# An antibody Fv against an Enterococcus BRCT domain-containing protein

Target sequence: MNEVFVFTGTLDCFTRKQAQQLVVALDGRFQQSVTKETTCLVAGKQPVTLFDSGESLKRKQALKQHVKILSEEAFLRLCIEQLTKYQKIETEREETHT

Starting Fv: VH: QVQLQESGPGLVKPSETLSLTCTVSGFTSRFYLNHWVRQAPGKGLEWLGVILLVGVTSYNTPFTSRLTISVDTSKNQFSLKLSSVTAADTAVYYCARWLEGALAHWGQGTLVTVSS VL: EIVLTQSPDFQSVTPKEKVTITCRASQSVGNKLHWYQQKPDQSPKLLIKHATTLQSGIPSRFSGSGSGTDFTLTINSLEAEDAATYYCQQNGEVTLTFGQGTKLEIK

Modelled complex:
């Protein structure tokens, strides 16, 4: 995947570290803060009363820079699509190799 | 040929943990998408969850507090654990492999009966 | 969650006739709708993927159509071996759901 991710908030399916490891395994990149290279912000759940936290600032910066904001659901779907492509490539290579 | 085979105890007592293993053969992949699906006797198919790469999982909502899906990469084996079982968990349990956008390969299934 | 509703629940059919089974999704799933056949005491078998694509090894009498919310599985000349329960399944979201099933029996 040709994306640069920043994570904010709490994810239901995995820790932030696990999500970052998944991104790397799928040939993506991740960053701790939104930069001009950032392509996606994955927005997990945040407390309603969140005020001027580092998490809130990531979201504000992403909106300002027009970075794609993904829900956890949308992020998982993107990952599953990439895994499906890799499985297909690997299966085709196994069939031709033998 | 890709083959999936479920195994584990066929009888589990109420309140205990149901534990199953799915062994995948004929294909080695770094790219998981192993699903678990169950079917109560005379009923339809119910999706339980999926494991992705690096042990990342997604579970069907009713099972989020009781279900654990994991993988042993050295053995190409996937595991299902369902805690605090009741008679309602009696079912045939299938593992299935997602390929090219659908559940293309299914194990033969294993019946698990929850009974005293 | 996306609910899939099949129709009919049950149908008794004569060999060589055309059979139509429908699946309606509670919200659009695009083409991410798949059909499975389950014969008695067997595991499900993939028939049609992405609404219309026949899986390798499946007889050409099976076909699928539709997109969005309304989908149809057609068996153009029913054979005795087609007596089974048929399920639709969606992946328009990460949580997969199945239709309730349609049981076909031979008269």
């Amino acid at each position: 995947m040709n994306e640069v991710f920043v994570f904010t908030g709490t994810l239901d399916c995995f820790t932030r570290k696990q999500a970052q490891q998944l991104v790397v395994a799928l040939d993506g990149r991740f960053q701790q803060s939104v930069t001009k290279e950032t392509t996606c912000l994955v927005a997990g759940k945040q407390p309603v009363t969140l005020f001027d936290s580092g998490e809130s600032l990531k979201r504000k910066q992403a909106l300002k820079q027009h970075v794609k904001i993904l829900s956890e659901e949308a992020f998982l779907r993107l990952c599953i699509e990439q895994l499906t492509k890799y499985q297909k490539i690997e299966t085709e290579r196994e069939e031709t190799h033998t | 040929q890709v083959q999936l085979q479920e195994s584990g105890p066929g009888l589990v007592k109420p309140s205990e943990t149901l534990s199953l293993t799915c062994t995948v053969s004929g294909f080695t992949s770094r790219f998981y998408l192993n699903h678990w699906v169950r079917q109560a006797p005379g009923k339809g198919l119910e999706w339980l969850g999926v494991i992705l790469l690096v042990g990342v999982t997604s579970y069907n909502t009713p099972f989020t507090s009781r279900l654990t899906i994991s993988v042993d990469t050295s053995k190409n084996q996937f595991s299902l654990k369902l805690s605090s079982v009741t008679a309602a968990d009696t079912a045939v349990y299938y593992c299935a492999r997602w390929l090219e956008g659908a559940l293309a390969h299914w194990g033969q299934g294993t019946l698990v009966t929850v009974s005293s | 969650e996306i609910v899939l509703t099949q129709s009919p629940d049950f149908q008794s059919v004569t060999p060589k006739e055309k059979v139509t089974i429908t699946c309606r999704a509670s919200q659009s799933v695009g083409n991410k709708l798949h059909w499975y056949q389950q014969k008695p005491d067997q595991s499900p078998k993939l028939l049609i993927k992405h609404a219309t694509t026949l899986q390798s090894g499946i007889p050409s009498r099976f076909s699928g159509s539709g997109s969005g919310t309304d989908f149809t599985l057609t068996i153009n000349s029913l054979e005795a071996e087609d007596a089974a329960t048929y399920y639709c399944q969606q992946n328009g979201e990460v949580t997969l759901t199945f239709g309730q099933g349609t049981k076909l029996e031979i008269k």

The site on this BRCT domain-containing protein was mostly helical. Target Leu22, Leu76, Ile80 and Leu83, with Phe14 from a loop, offered a nonpolar surface, accompanied by polar residues including Glu73, Gln87 and Glu90. All three heavy-chain CDR loops touched it, as did light CDR-L1 and CDR-L3.

All structures and binding changes here were computed, not measured. Antibody residues are marked heavy or light and numbered sequentially along each chain. Each design was made from the best so far, called the working design.

## Heavy p.Thr28Lys and p.Phe31Gln

In CDR-H1, heavy Thr28 grazed target Glu90 and Glu94, while heavy Phe31 lay against Leu83, Tyr86 and Glu90. Predicted engagement of the target waned sharply with these mutations, and no reliable pose emerged. Lost aromatic packing was a plausible cause, although the two effects could not be separated.

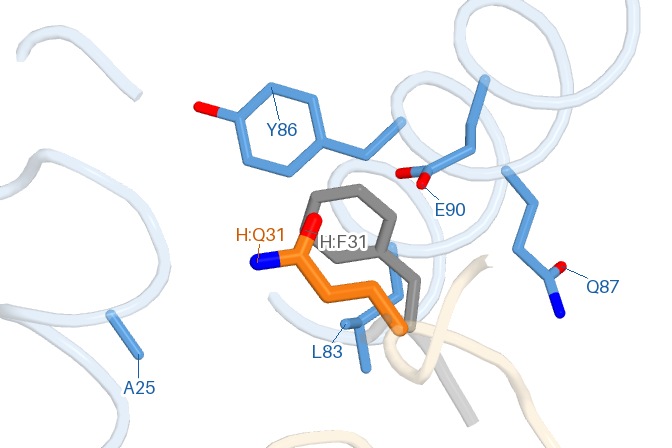
Heavy p.Phe31Gln on the earlier pose, with the old side chain gray, the new one orange and target residues, including Leu83, Tyr86 and Glu90, blue. Each close-up shows one of several predicted models, with close polar atoms joined by dashes; some don't hold up in repeat predictions, and the text doesn't count them.

## Heavy p.Leu33Tyr and p.Leu99Ile

Heavy Leu33 in CDR-H1 touched target Ile80 and Leu83, and heavy Leu99 in CDR-H3 met target Gln87. For modelled binding, the pair was strongly detrimental. The Fv could not be placed with confidence, perhaps owing to tyrosine's bulk or isoleucine's branching.

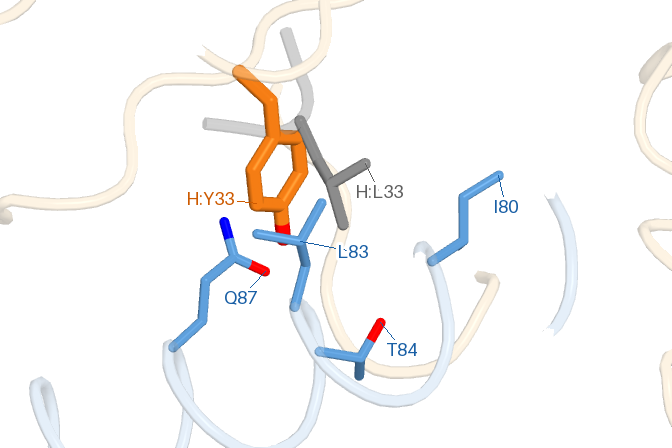
Heavy p.Leu33Tyr on the earlier pose, beside target Ile80 and Leu83.

## Heavy p.Leu33Tyr

Here tyrosine replaced heavy Leu33, against target Ile80 and Leu83, with no second mutation. The computed interface was far worse than that of the working design, and its geometry was uncertain. Tyrosine alone thus sufficed for the loss, probably because its ring crowded the helix.

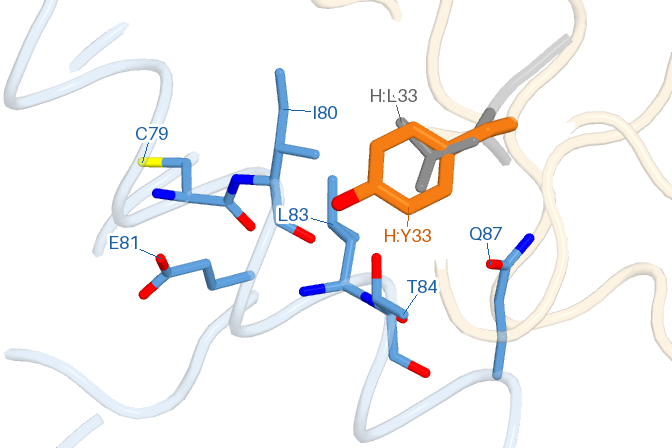
Heavy p.Leu33Tyr overlaid near target Ile80, Leu83 and Thr84.

## Heavy p.Leu52Tyr

Heavy Leu52 reached the same target pair, Ile80 and Leu83, from CDR-H2. Tyrosine gave a much worse predicted binder, without a dependable pose. A rigid, hydroxyl-tipped ring may have fitted poorly on this aliphatic patch.

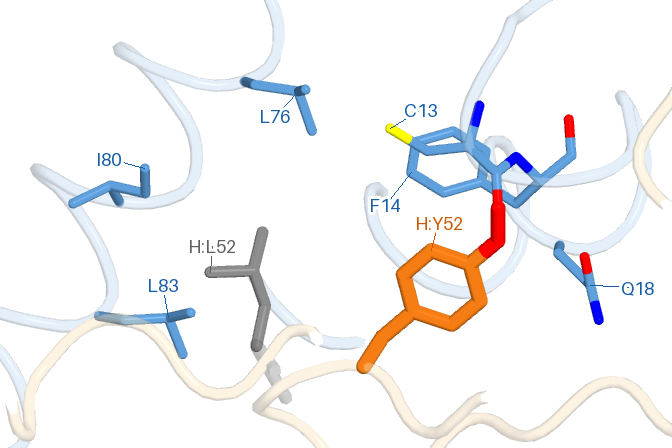
Heavy p.Leu52Tyr among target Phe14, Ile80 and Leu83.

## Heavy p.Phe31Thr and p.Val56Trp

Heavy Phe31 rested on target Leu83, Tyr86 and Glu90, and heavy Val56 in CDR-H2 on target Phe14. The mutations were expected to make the Fv a far looser binder. No trustworthy arrangement was found; threonine may have left a gap, tryptophan may have clashed, or both.

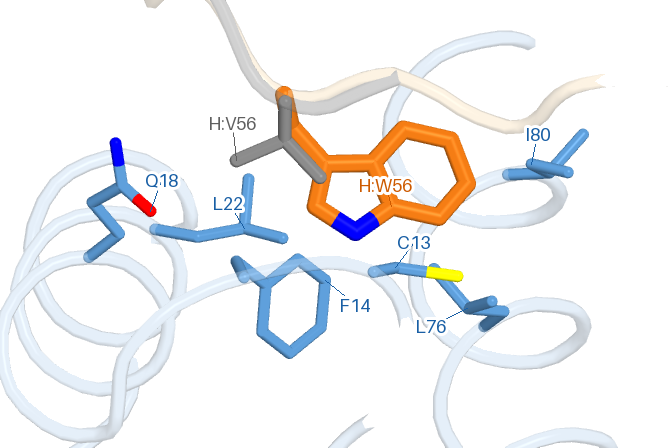
Heavy p.Val56Trp overlaid near target Phe14, Gln18 and Leu22.

## Heavy p.Phe31Arg and p.Leu99Trp

This design exchanged the heavy Phe31 ring beside target Leu83 and Tyr86 for a cation, and enlarged heavy Leu99 beside target Gln87. It was predicted to bind much worse, and its contacts were unresolved. Arginine could in principle pair with target Glu90 but might cover Leu83 poorly; neither mutation was tested alone.

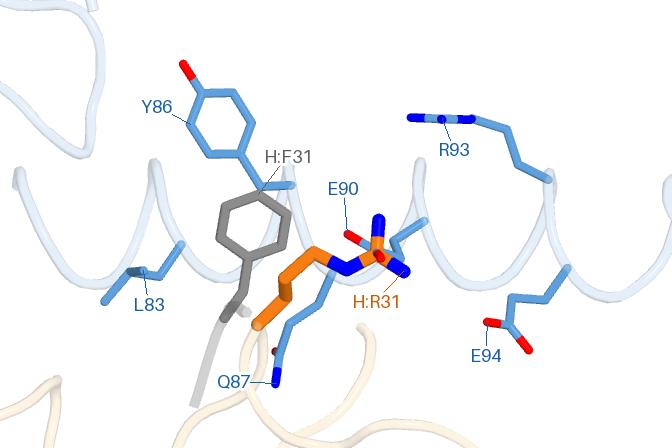
Heavy p.Phe31Arg overlaid near target Leu83, Tyr86 and Glu90.

## Heavy p.Leu33Asp

Aspartate replaced heavy Leu33 opposite target Ile80 and Leu83. Modelled engagement fell steeply, leaving no convincing pose. Burying a carboxylate against hydrocarbon probably cost hydration without supplying a partner for the charge.

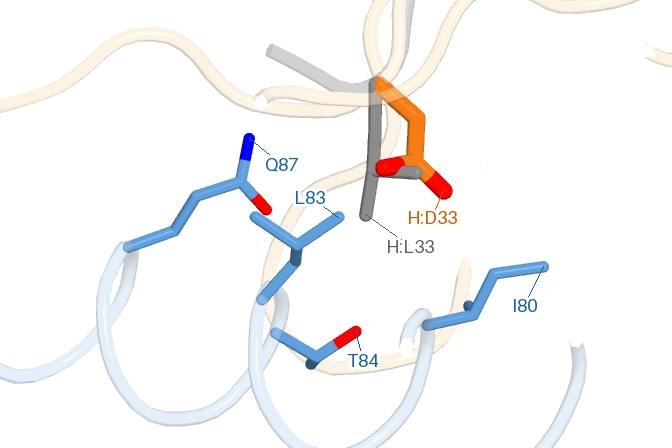
Heavy p.Leu33Asp on the earlier pose, facing target Ile80 and Leu83.

## Heavy p.Phe31His

Histidine kept a ring where heavy Phe31 had met target Leu83, Tyr86 and Glu90. The mutation was highly detrimental to predicted binding, and the placement became uncertain. Because histidine is smaller and more polar, the position seemed to need hydrophobic surface beyond mere aromaticity.

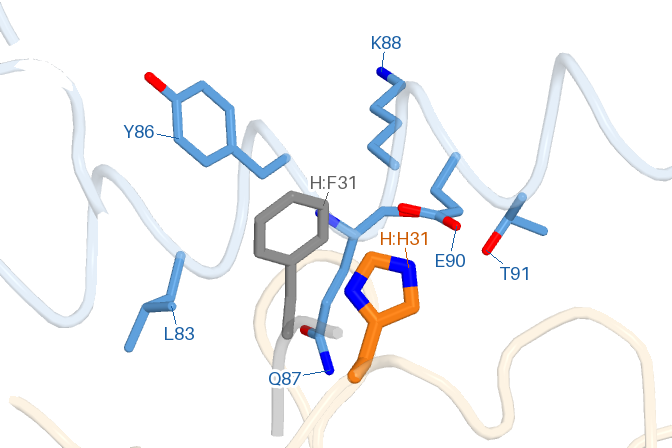
Heavy p.Phe31His overlaid beside target Leu83, Tyr86 and Gln87.

## Heavy p.Leu53Lys

Heavy Leu53 in CDR-H2 leaned on target Leu22. With lysine, the computed interface fell far below that of the working design and had no settled geometry. A charged amine was probably unwelcome on this nonpolar surface.

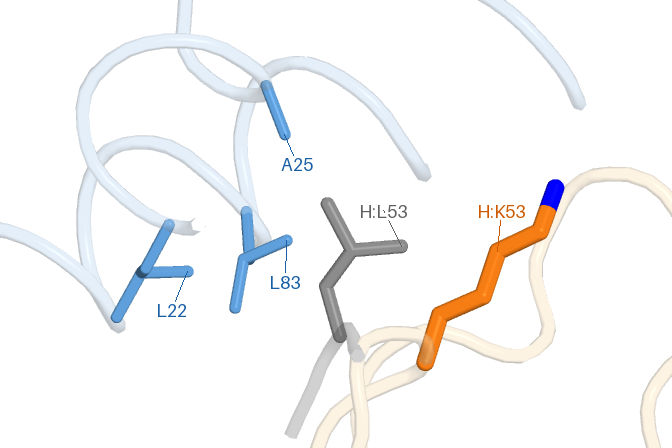
Heavy p.Leu53Lys overlaid near target Leu22, Ala25 and Leu83.

## Heavy p.Val54Thr

Heavy Val54 in CDR-H2 had no consistent contact with the target. Threonine, similar in shape but carrying a hydroxyl, gave a much worse predicted binder with no reliable pose. The contacts did not explain this loss.

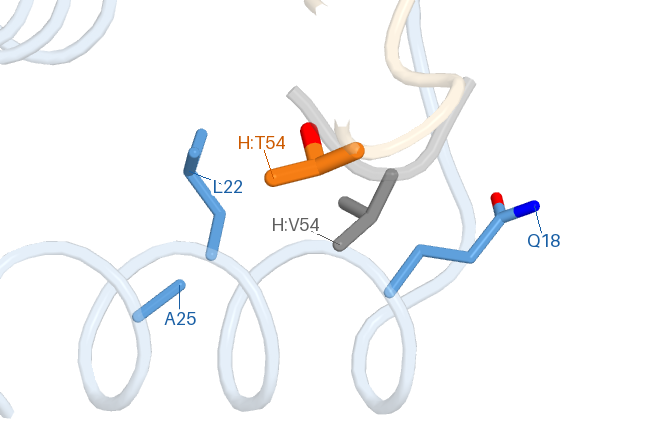
Heavy p.Val54Thr overlaid near target Gln18, Leu22 and Ala25.

## Heavy p.Leu99Phe

Heavy Leu99 packed against target Gln87. Phenylalanine was expected to make the Fv a tighter binder, and it entered the working design. The ring kept Gln87 and also reached target Lys88 and Thr91, while heavy Ser29 gained a hydrogen bond to target Glu90. A broad, flat side chain probably covered more of the carbon-rich portions of these polar helix residues.

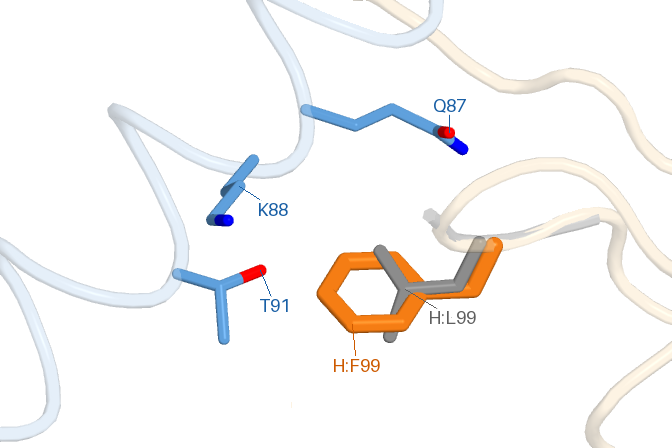
Heavy p.Leu99Phe with target Gln87, Lys88 and Thr91.

## Heavy p.Leu33Phe

Heavy Leu33 now touched target Ile80, Leu83 and Gln87. With phenylalanine, the Fv was predicted to bind far worse and could not be positioned securely. Since this ring lacks tyrosine's hydroxyl, size or shape was the likelier problem for both aromatics.

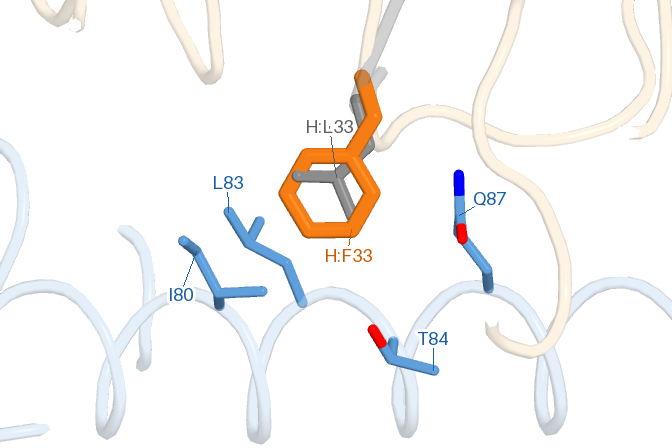
Heavy p.Leu33Phe with target Ile80, Leu83 and Gln87.

## Heavy p.Arg97Ser and p.Phe99Asp

In CDR-H3, heavy Arg97 brushed target Gln87, and heavy Phe99 covered Gln87, Lys88 and Thr91. Computed engagement weakened greatly, with no clear pose. Any attraction between aspartate and target Lys88 apparently failed to offset losing the ring, the arginine, or both.

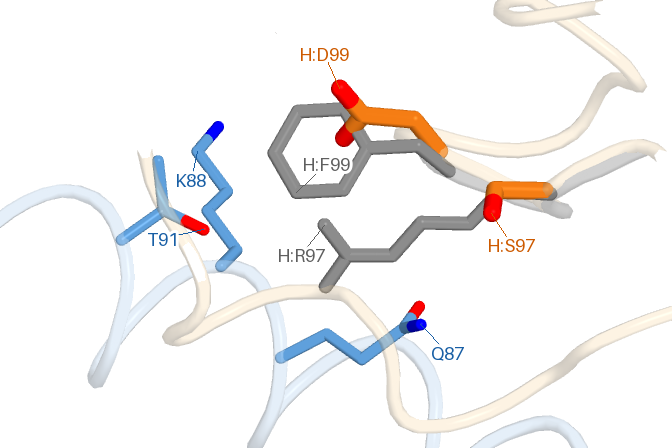
Heavy p.Arg97Ser and p.Phe99Asp overlaid near target Gln87, Lys88 and Thr91.

## Heavy p.Thr28Lys and p.Val54Ala

Heavy Thr28 skimmed target Glu90 and Glu94, whereas heavy Val54 had no steady partner. The pair was beneficial for predicted binding, and both mutations were carried forward.

Heavy Lys28 made no lasting contact, but heavy Ala54 settled against target Gln21 and Leu22. Its neighbours shifted too: heavy Leu52 traded target Ile80 for Leu22, heavy Leu53 traded Leu22 for Leu83, and heavy Val56 gained target Gln18. The smaller alanine may have let CDR-H2 reseat, though neither mutation could be credited alone. Tolerance of lysine here also pointed to heavy p.Phe31Gln as the likelier fault in the first design.

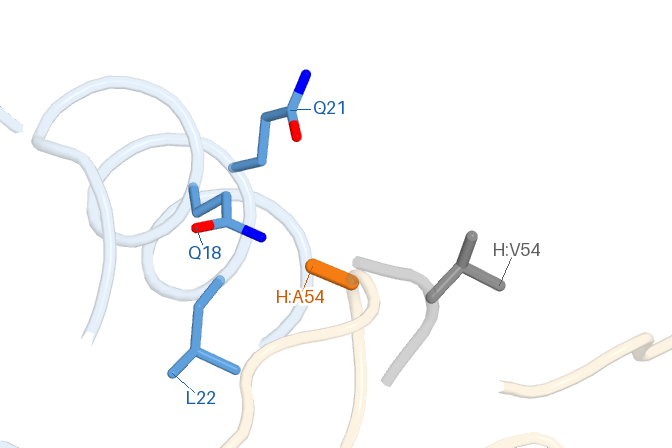
Heavy p.Val54Ala near target Gln18, Gln21 and Leu22, with the old binder laid onto the new pose.

## Heavy p.Leu53Pro

Heavy Leu53 now lay against target Ala25 and Leu83. With proline, the modelled interface was better, and this became the working design. Heavy Pro53 touched target Leu22 and Leu83, while heavy Leu52 lost Leu22. Unlike lysine, proline kept the position nonpolar, and its restricted backbone may have steadied the loop.

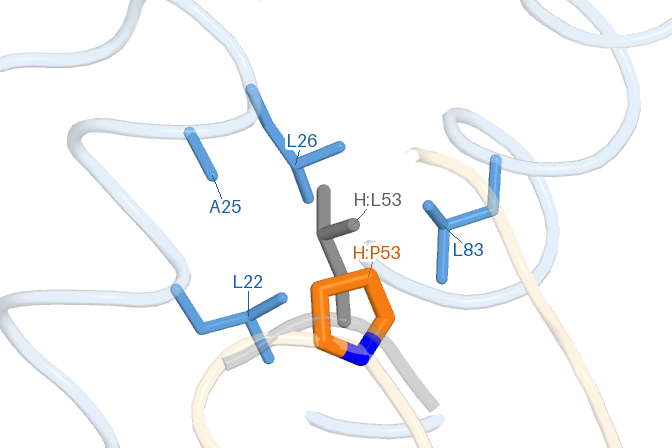
Heavy p.Leu53Pro with target Leu22, Ala25 and Leu83.

## Heavy p.Arg30Lys

Heavy Arg30 in CDR-H1 had no persistent target contact. Lysine brought essentially no change in predicted binding and was not retained. It only grazed target Glu90, consistent with a charge-preserving exchange at the rim.

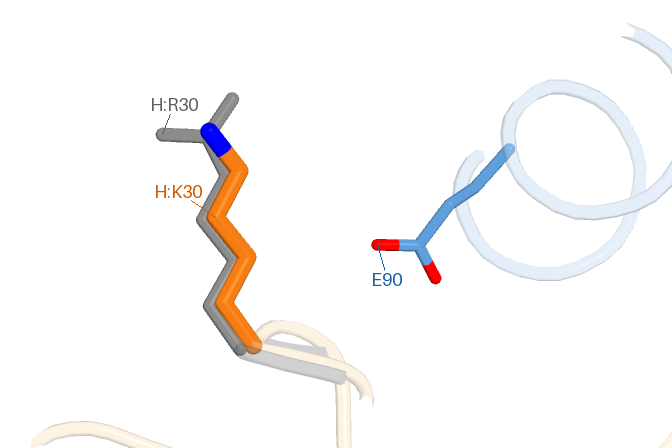
Heavy p.Arg30Lys near target Glu90.

## Heavy p.Leu52Asp

Heavy Leu52 still rested on target Leu83. Aspartate was expected to make the Fv a much looser binder, and leucine stayed. No credible pose remained, probably because a charge had replaced hydrophobic packing.

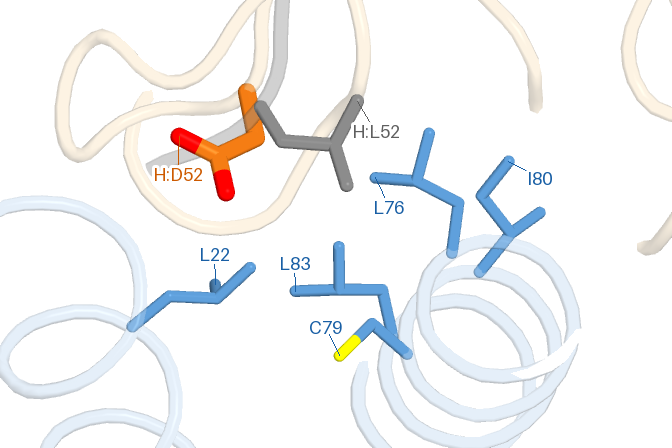
Heavy p.Leu52Asp overlaid near target Leu22, Ile80 and Leu83.

## The resulting Fv

The best design carried heavy p.Thr28Lys, p.Leu53Pro, p.Val54Ala and p.Leu99Phe. It was predicted to bind far better than the starting Fv, with a confidently modelled interface.

Final Fv: VH: QVQLQESGPGLVKPSETLSLTCTVSGFKSRFYLNHWVRQAPGKGLEWLGVILPAGVTSYNTPFTSRLTISVDTSKNQFSLKLSSVTAADTAVYYCARWFEGALAHWGQGTLVTVSS VL: EIVLTQSPDFQSVTPKEKVTITCRASQSVGNKLHWYQQKPDQSPKLLIKHATTLQSGIPSRFSGSGSGTDFTLTINSLEAEDAATYYCQQNGEVTLTFGQGTKLEIK

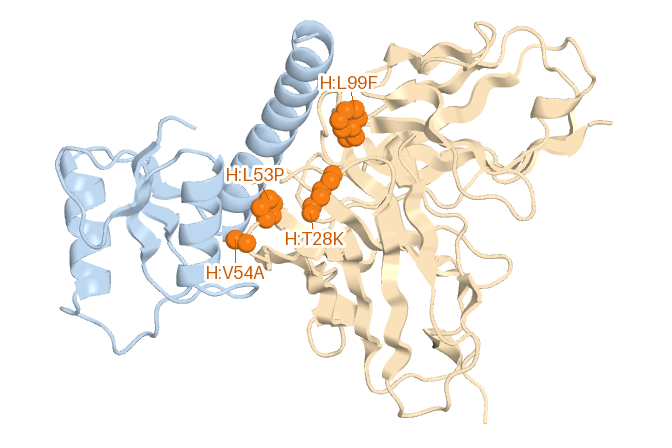
The final complex, with the target pale blue, the binder pale orange and the mutated side chains as orange spheres.

## What the target favored

The predictions favored a closely fitted nonpolar core around target Ile80 and Leu83: leucine at heavy 33 and 52, and phenylalanine at heavy 31, which also met target Tyr86. Compact heavy Pro53, Ala54 and Val56 suited the surface around target Leu22, while heavy Phe99 spread over target Gln87 and Thr91.

Hydrogen bonds surrounded this core, from heavy Ser29 to target Glu90, heavy Thr57 to the target Cys13 backbone, and the heavy Trp98 backbone to target Gln87. Light Val94 bonded through its backbone to target Glu73 and packed against Leu76, Arg77 and Ile80. These antibody positions were never varied, nor was light Glu93, which remained near the like charge of target Glu73.

The predictions disfavored aromatic rings or aspartate at heavy 33 and 52, more polar replacements at heavy 31, lysine at heavy 53 and threonine at heavy 54. They favored added bulk only at heavy 99, where a phenylalanine ring could lie along the helix.